A nanobody against a Lachnospiraceae poly(A) polymerase

The target, possibly a single domain of the enzyme, had the sequence: MKLKDNLKGNIEIMEFLEAVKRCRGDVLFQTTEGDSLNLKSQLSEYIFLASALTNDIIQRGEIIIENPADLDYIEKFVD

The starting nanobody had the sequence: DVQLVESGGGLVQPGGSLRLSCAASESIVDKYNMAWYRQGPGEQRELVAVIKTNGKAEYADSVKGRFTISRDNAKNMVYLLMSNLRPEDTAVYYCNRLERGPWGQGTQVTVSS

The site on the target comprised Pro68, Ala69, Leu71, Asp72 and Glu75 in helical structure, Leu3, Lys4 and Asp5 in a strand, and Met1, Lys2, Val78 and Asp79 in loops. Residues are numbered sequentially along each chain, without an antibody numbering scheme. Nothing was measured in a laboratory: all structures and outcomes were computed predictions. Each candidate carried mutations in the nanobody and was made from, and compared with, the best design up to that point, called the reference.

The first candidate was p.Asn33Leu + p.Thr53Ile. Asn33, in CDR1, lay against target Leu71 and hydrogen-bonded to target Glu75, which Thr53 in CDR2 only grazed. The candidate was expected to be a weaker binder. It could not be placed reliably on the target, perhaps because two hydrocarbon side chains had nothing to offer the nearby carboxylate.

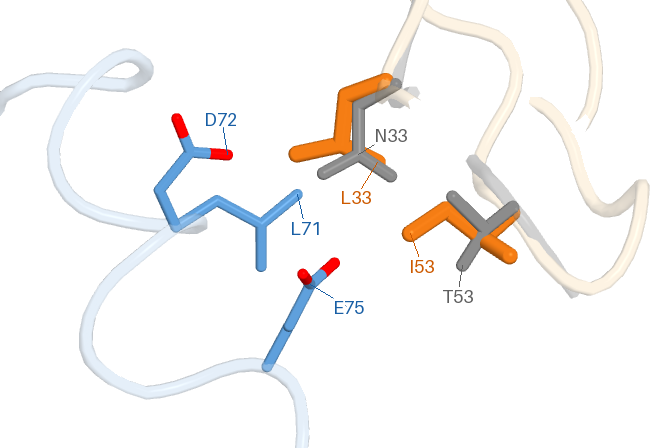
The mutations p.Asn33Leu + p.Thr53Ile near target Leu71, Asp72 and Glu75, with old side chains gray, new ones orange and target residues blue. Only one of the repeated predictions is pictured each time, with dashes for its possible hydrogen bonds; the text goes by what most predictions agree on, which may be fewer bonds.

In p.Glu58Lys + p.Leu98Pro, the CDR2 glutamate had touched target Leu3 and Lys4 and hydrogen-bonded to the Lys4 backbone, while sitting close to the like charge of target Asp5. The CDR3 leucine had rested on target Pro68 and Leu71. A weaker binder was predicted, with no dependable pose. Lysine might have suited Asp5, but proline restricts the backbone and could have distorted CDR3.

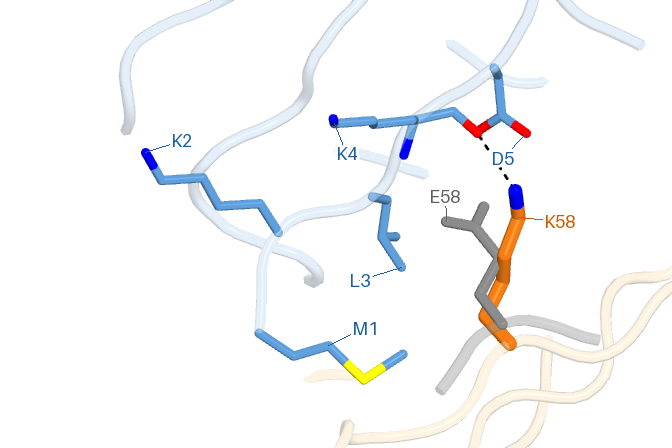
The mutation p.Glu58Lys beside target Met1 through Asp5.

The pairing p.Lys52Leu + p.Leu98Pro combined that proline with a change to a CDR2 lysine that formed a salt bridge with target Asp5 and leaned on target Leu71. This candidate was also expected to bind more weakly. Its position was uncertain, and either the missing salt bridge or the proline could have been responsible.

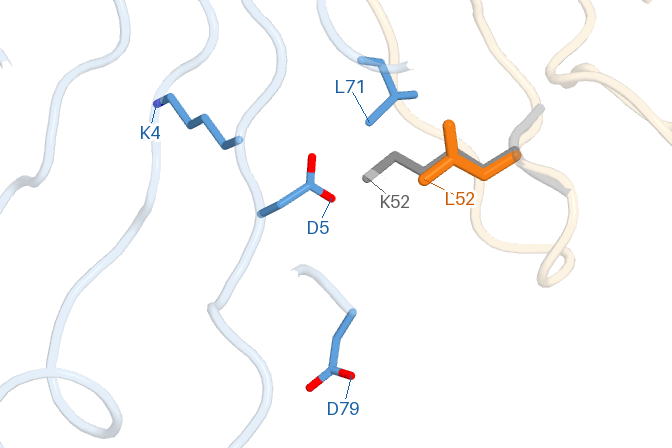
The mutation p.Lys52Leu with target Lys4, Asp5, Leu71 and Asp79.

Four residues changed in p.Glu58Leu + p.Tyr59Asp + p.Leu98Phe + p.Arg100Glu. Besides Glu58 on the target strand and Leu98 on the helix, these were Tyr59, which brushed target Met1, and Arg100 in CDR3, which formed a salt bridge with target Asp72. The expectation was a weaker binder. No trustworthy complex emerged. Leucine at 58 could not make a side-chain hydrogen bond, and two new acids approached an acidic site, but the effects could not be separated.

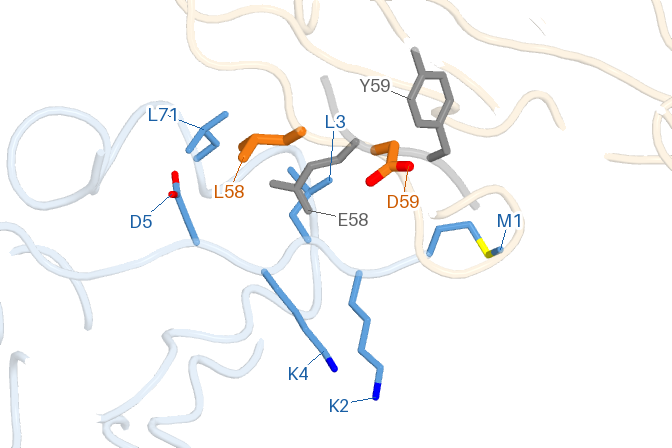
The mutations p.Glu58Leu + p.Tyr59Asp with target Met1 through Asp5 and Leu71.

With p.Glu58Asp + p.Leu98Gln, the acid bonded to the target's Lys4 backbone was shortened, and the leucine on target Pro68 and Leu71 became polar. Binding was predicted to weaken. The pose was unresolved; aspartate kept the negative charge with less reach, and glutamine probably suited the nonpolar patch poorly.

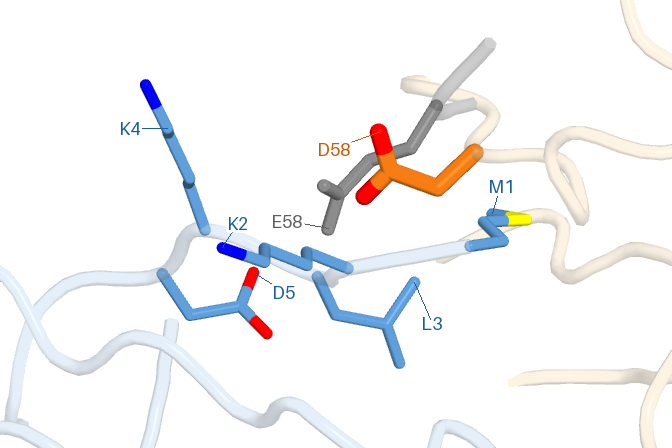
The mutation p.Glu58Asp alongside target Met1 through Asp5.

The candidate p.Asn54Ser + p.Glu58Gln altered a CDR2 asparagine in marginal contact with target Asp79, along with the glutamate near target Asp5. It was expected to be a stronger binder and became the reference. Ser54 made no lasting contact. Gln58 still touched target Leu3 and bonded to the Lys4 backbone, and it added a hydrogen bond to Asp5. An amide of the same length had apparently turned repulsion into attraction, although the serine may also have contributed.

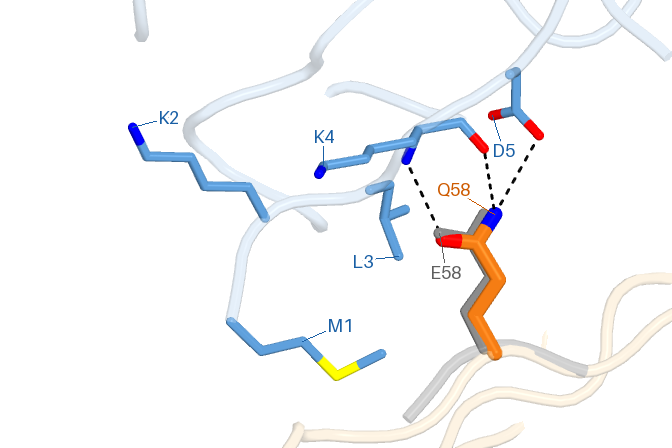
The mutation p.Glu58Gln next to target Met1 through Asp5.

Both mutations in p.Leu98Gln + p.Arg100Phe fell in CDR3, where the leucine covered target Pro68 and Leu71 and the arginine paired with target Asp72. A much weaker binder was expected. No credible pose was found, plausibly because the loop now offered a polar group to the nonpolar patch and an aromatic ring to the acid.

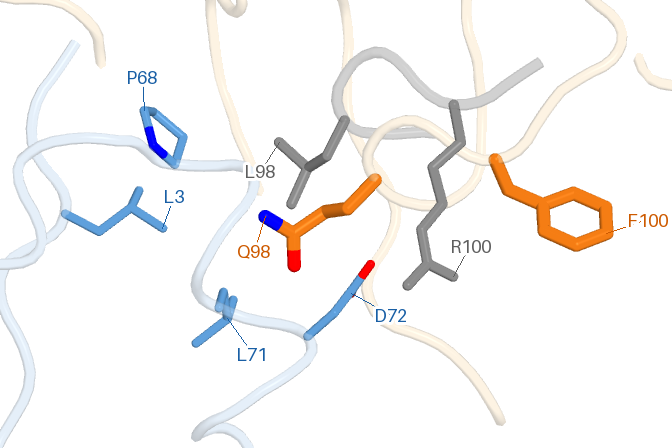
The mutations p.Leu98Gln + p.Arg100Phe with target Leu3, Pro68, Leu71 and Asp72.

Two amides were exchanged in p.Asn33Asp + p.Gln58Met. In this reference Asn33 hydrogen-bonded to both Asp72 and Glu75 of the target, and Gln58 to target Asp5 and the Lys4 backbone. The prediction was for much weaker binding, without a settled pose. Aspartate would have put a negative charge beside two acids, while methionine could not have reproduced the glutamine's bonds.

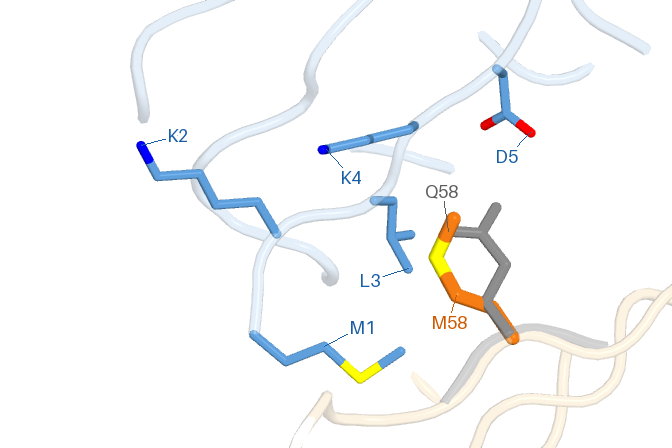
The mutation p.Gln58Met near target Met1 through Asp5.

In p.Lys52Tyr + p.Arg100Asp, the residues replaced were the lysine paired with target Asp5 and the arginine paired with target Asp72. This candidate was expected to be a much stronger binder, and it took over as the reference. Tyr52 hydrogen-bonded to Asp5 and lay against both Asp5 and target Leu71, whereas Asp100 had no persistent partner. Elsewhere in the nanobody, Thr53 gained backbone and side-chain hydrogen bonds to target Glu75, and Lys56 formed a salt bridge with Asp5. Tyrosine, with a ring for packing and a hydroxyl for bonding, probably seated CDR2 better, though it was not tested alone. Neither original salt bridge had proved indispensable.

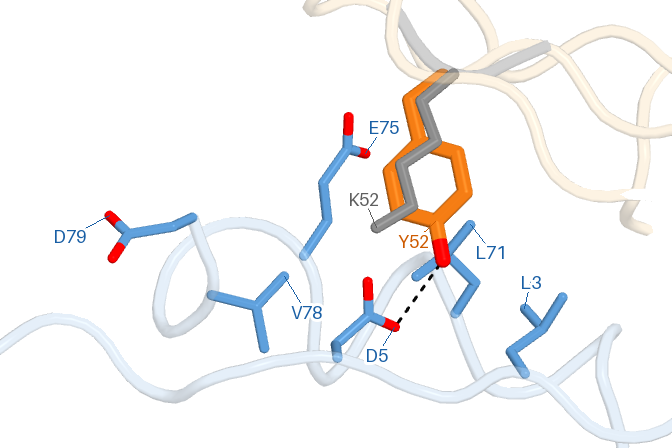
The mutation p.Lys52Tyr among target Leu3, Asp5, Leu71, Glu75, Val78 and Asp79.

The mutations p.Tyr59Trp + p.Leu98Asp replaced the tyrosine at the edge of target Met1 and the leucine on target Pro68 and Leu71. The result was predicted to be a much weaker binder. The nanobody adopted a different pose, with Asp98 against target Leu43 and Trp59 skimming target Leu53. A charge was probably unwelcome on the nonpolar patch of the original site.

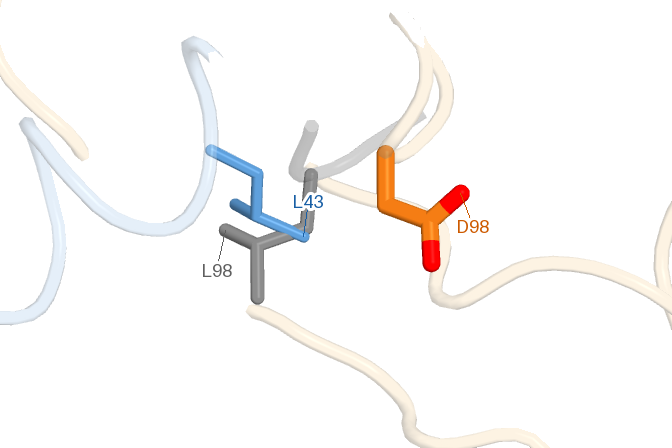
The mutation p.Leu98Asp with target Leu43.

The combination p.Asn33Leu + p.Lys56Ala + p.Gln58Arg + p.Tyr59Leu involved Asn33, bonded to target Asp72 and Glu75; Lys56, bonded to target Asp5 and the Asp79 backbone; Gln58, bonded to the target strand; and the peripheral Tyr59. Expected binding was much weaker, and the pose shifted. Arg58 formed a salt bridge with Asp5 but lacked the bond to the Lys4 backbone. Leu33 rested on target Ala69 and Asp72, while Ala56 and Leu59 hardly reached the target. The nanobody's Tyr52 left Asp5 for target Pro68, and its framework Leu47 lost Pro68. The new contacts apparently could not compensate for the dismantled network.

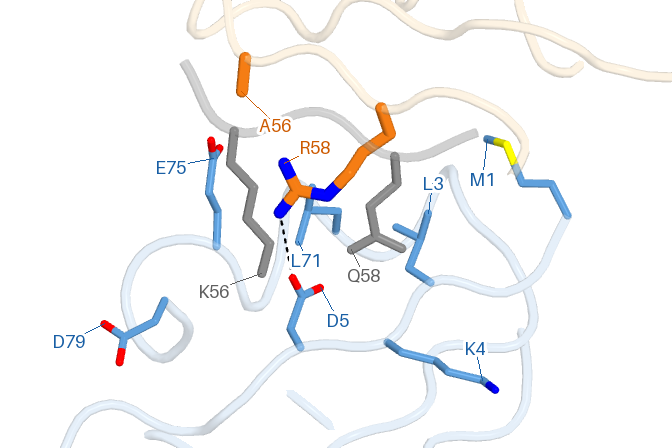
The mutations p.Gln58Arg + p.Lys56Ala with target Met1, Leu3, Lys4, Asp5, Leu71, Glu75 and Asp79.

In p.Tyr32Asn + p.Ala57Thr + p.Tyr59Phe + p.Asp100Lys, three of the old residues had no regular contact with the target, and Tyr59 only brushed its Met1. A stronger binder was expected, and all four mutations passed into the reference. Lys100 formed a salt bridge with target Asp72 and a hydrogen bond to the target's Ala69 backbone. The nanobody's Glu99 no longer sat near the like charge of Asp72, although its Leu98 lost contact with target Pro68. Asn32, Thr57 and Phe59 added no contacts, making the lysine the likeliest, though unproven, source of the gain.

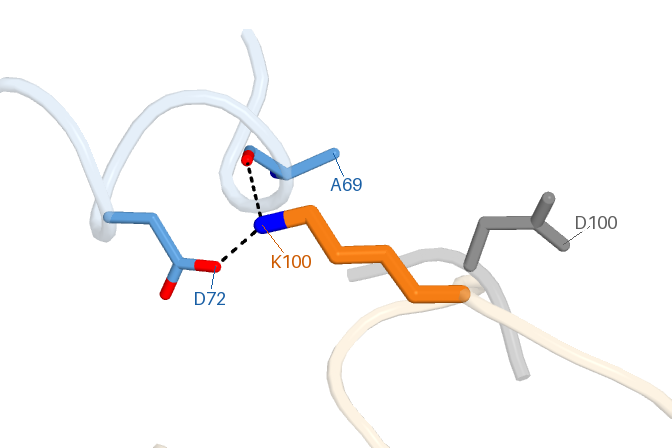
The mutation p.Asp100Lys beside target Ala69 and Asp72.

The pair p.Tyr52Trp + p.Thr53Tyr enlarged the tyrosine that met target Asp5 and Leu71 and the threonine doubly bonded to target Glu75. The candidate was expected to be a much weaker binder. Trp52 touched target Asp5, Leu71 and Val78, and Tyr53 touched Glu75, but neither made hydrogen bonds. The nanobody's Gln58 also lost its bond to Asp5, and its Lys100 the bond to target Ala69. Extra packing seemed a poor exchange for these polar contacts.

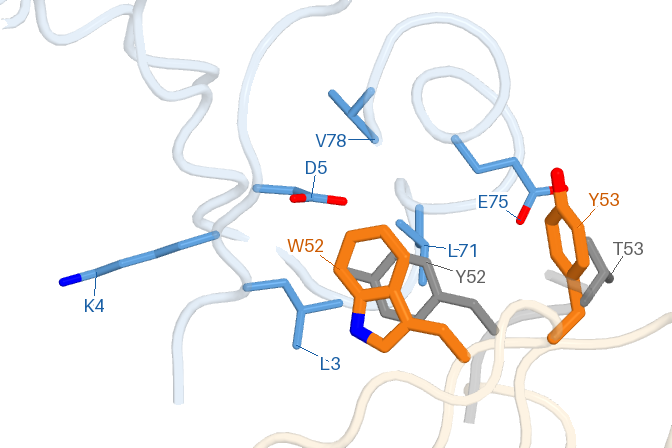
The mutations p.Tyr52Trp + p.Thr53Tyr with target Leu3, Lys4, Asp5, Leu71, Glu75 and Val78.

For p.Asn33Met + p.Ser54Tyr, the old residues were the asparagine bonded to target Asp72 and Glu75 and a serine that now grazed Glu75. The prediction pointed to a weaker binder. Met33 lay against target Leu71 and both acids without hydrogen-bonding. Tyr54 reached target Glu75 and Asp79 and bonded to the Val78 backbone, but the nanobody's Lys56 and Lys100 lost their bonds to the target backbone. The lost hydrogen bonds probably outweighed the one gained.

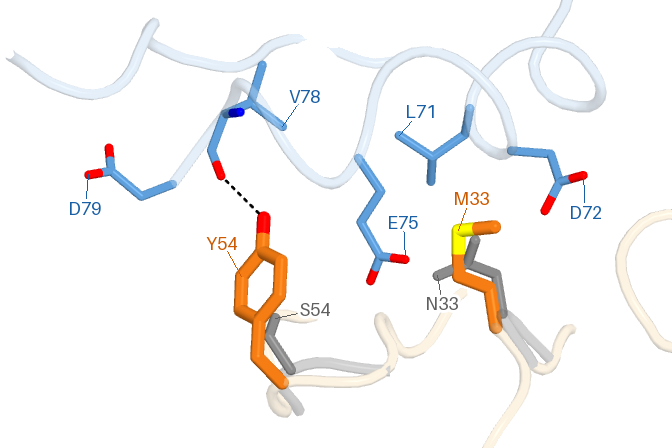
The mutations p.Asn33Met + p.Ser54Tyr with target Leu71, Asp72, Glu75, Val78 and Asp79.

The changes in p.Tyr52Phe + p.Gln58Asn removed a hydroxyl and a methylene, respectively, from two residues hydrogen-bonded to target Asp5. Much weaker binding was expected. The nanobody had no reliable placement, suggesting that the hydroxyl, the glutamine's reach or both mattered.

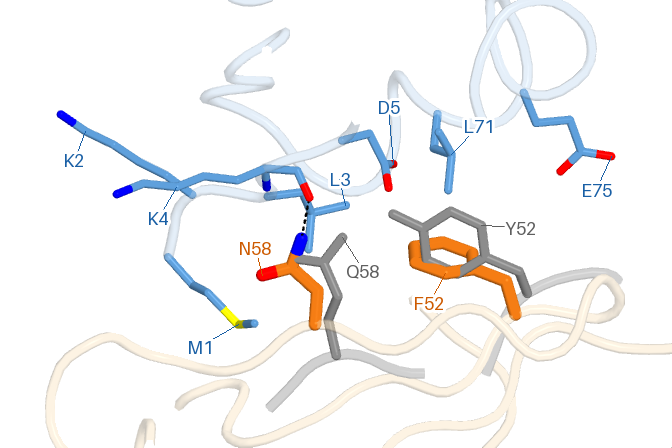
The mutations p.Gln58Asn + p.Tyr52Phe with target Met1 through Asp5, Leu71 and Glu75.

The candidate p.Tyr52Asn + p.Thr53Tyr + p.Gln58Glu + p.Phe59Tyr changed those same two partners of target Asp5, the threonine on target Glu75 and the phenylalanine near target Met1. It was predicted to be a much weaker binder. No convincing pose resulted, possibly because the ring on target Leu71 and the threonine's hydroxyl were gone while an acid had returned beside Asp5.

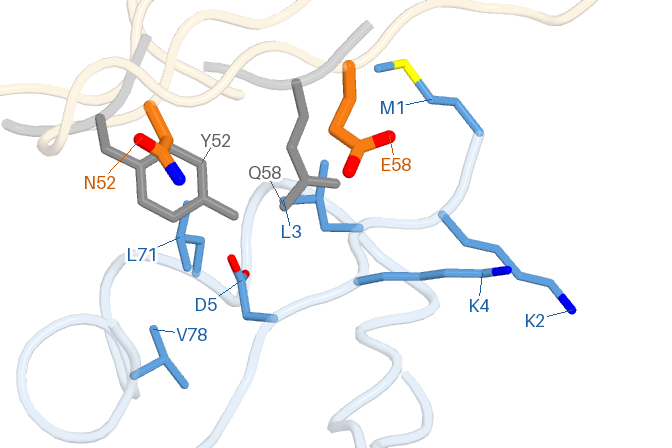
The mutations p.Gln58Glu + p.Tyr52Asn with target Met1 through Asp5, Leu71 and Val78.

The best design overall carried p.Tyr32Asn + p.Lys52Tyr + p.Asn54Ser + p.Ala57Thr + p.Glu58Gln + p.Tyr59Phe + p.Arg100Lys relative to the start. Its interface was predicted with confidence, and it was expected to be a much stronger binder than the starting nanobody.

Its sequence was: DVQLVESGGGLVQPGGSLRLSCAASESIVDKNNMAWYRQGPGEQRELVAVIYTSGKTQFADSVKGRFTISRDNAKNMVYLLMSNLRPEDTAVYYCNRLEKGPWGQGTQVTVSS

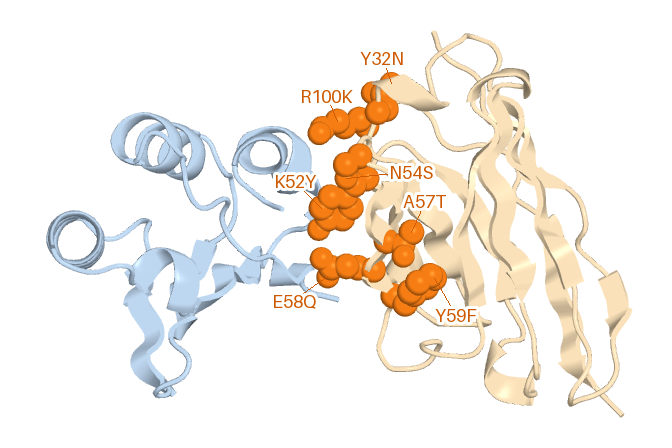
The whole final complex, with the target pale blue, the nanobody pale orange and side chains differing from the start as orange spheres.

The predictions favored a nanobody that surrounded the target's nonpolar Leu71 while supplying hydrogen-bond donors to the nearby acids. In CDR2, this meant a ring with a hydroxyl at 52 for target Leu71 and Asp5, a small hydroxyl side chain at 53 for Glu75, a lysine at 56 for Asp5 and the Asp79 backbone, and a neutral amide of glutamine's length at 58 for Asp5 and the Lys4 backbone. Along the target helix, they favored asparagine at 33 for Asp72 and Glu75, leucine at 98 for Leu71, and lysine at 100 for Asp72 and the Ala69 backbone. Framework Leu47, never varied, covered target Met1 and Pro68.

Because mutations always came in groups, these preferences remained inferences. The predictions argued against acids at 33 or 58, against replacing Leu98 with proline or a polar residue, and against trading well-placed hydrogen bonds for bulk alone.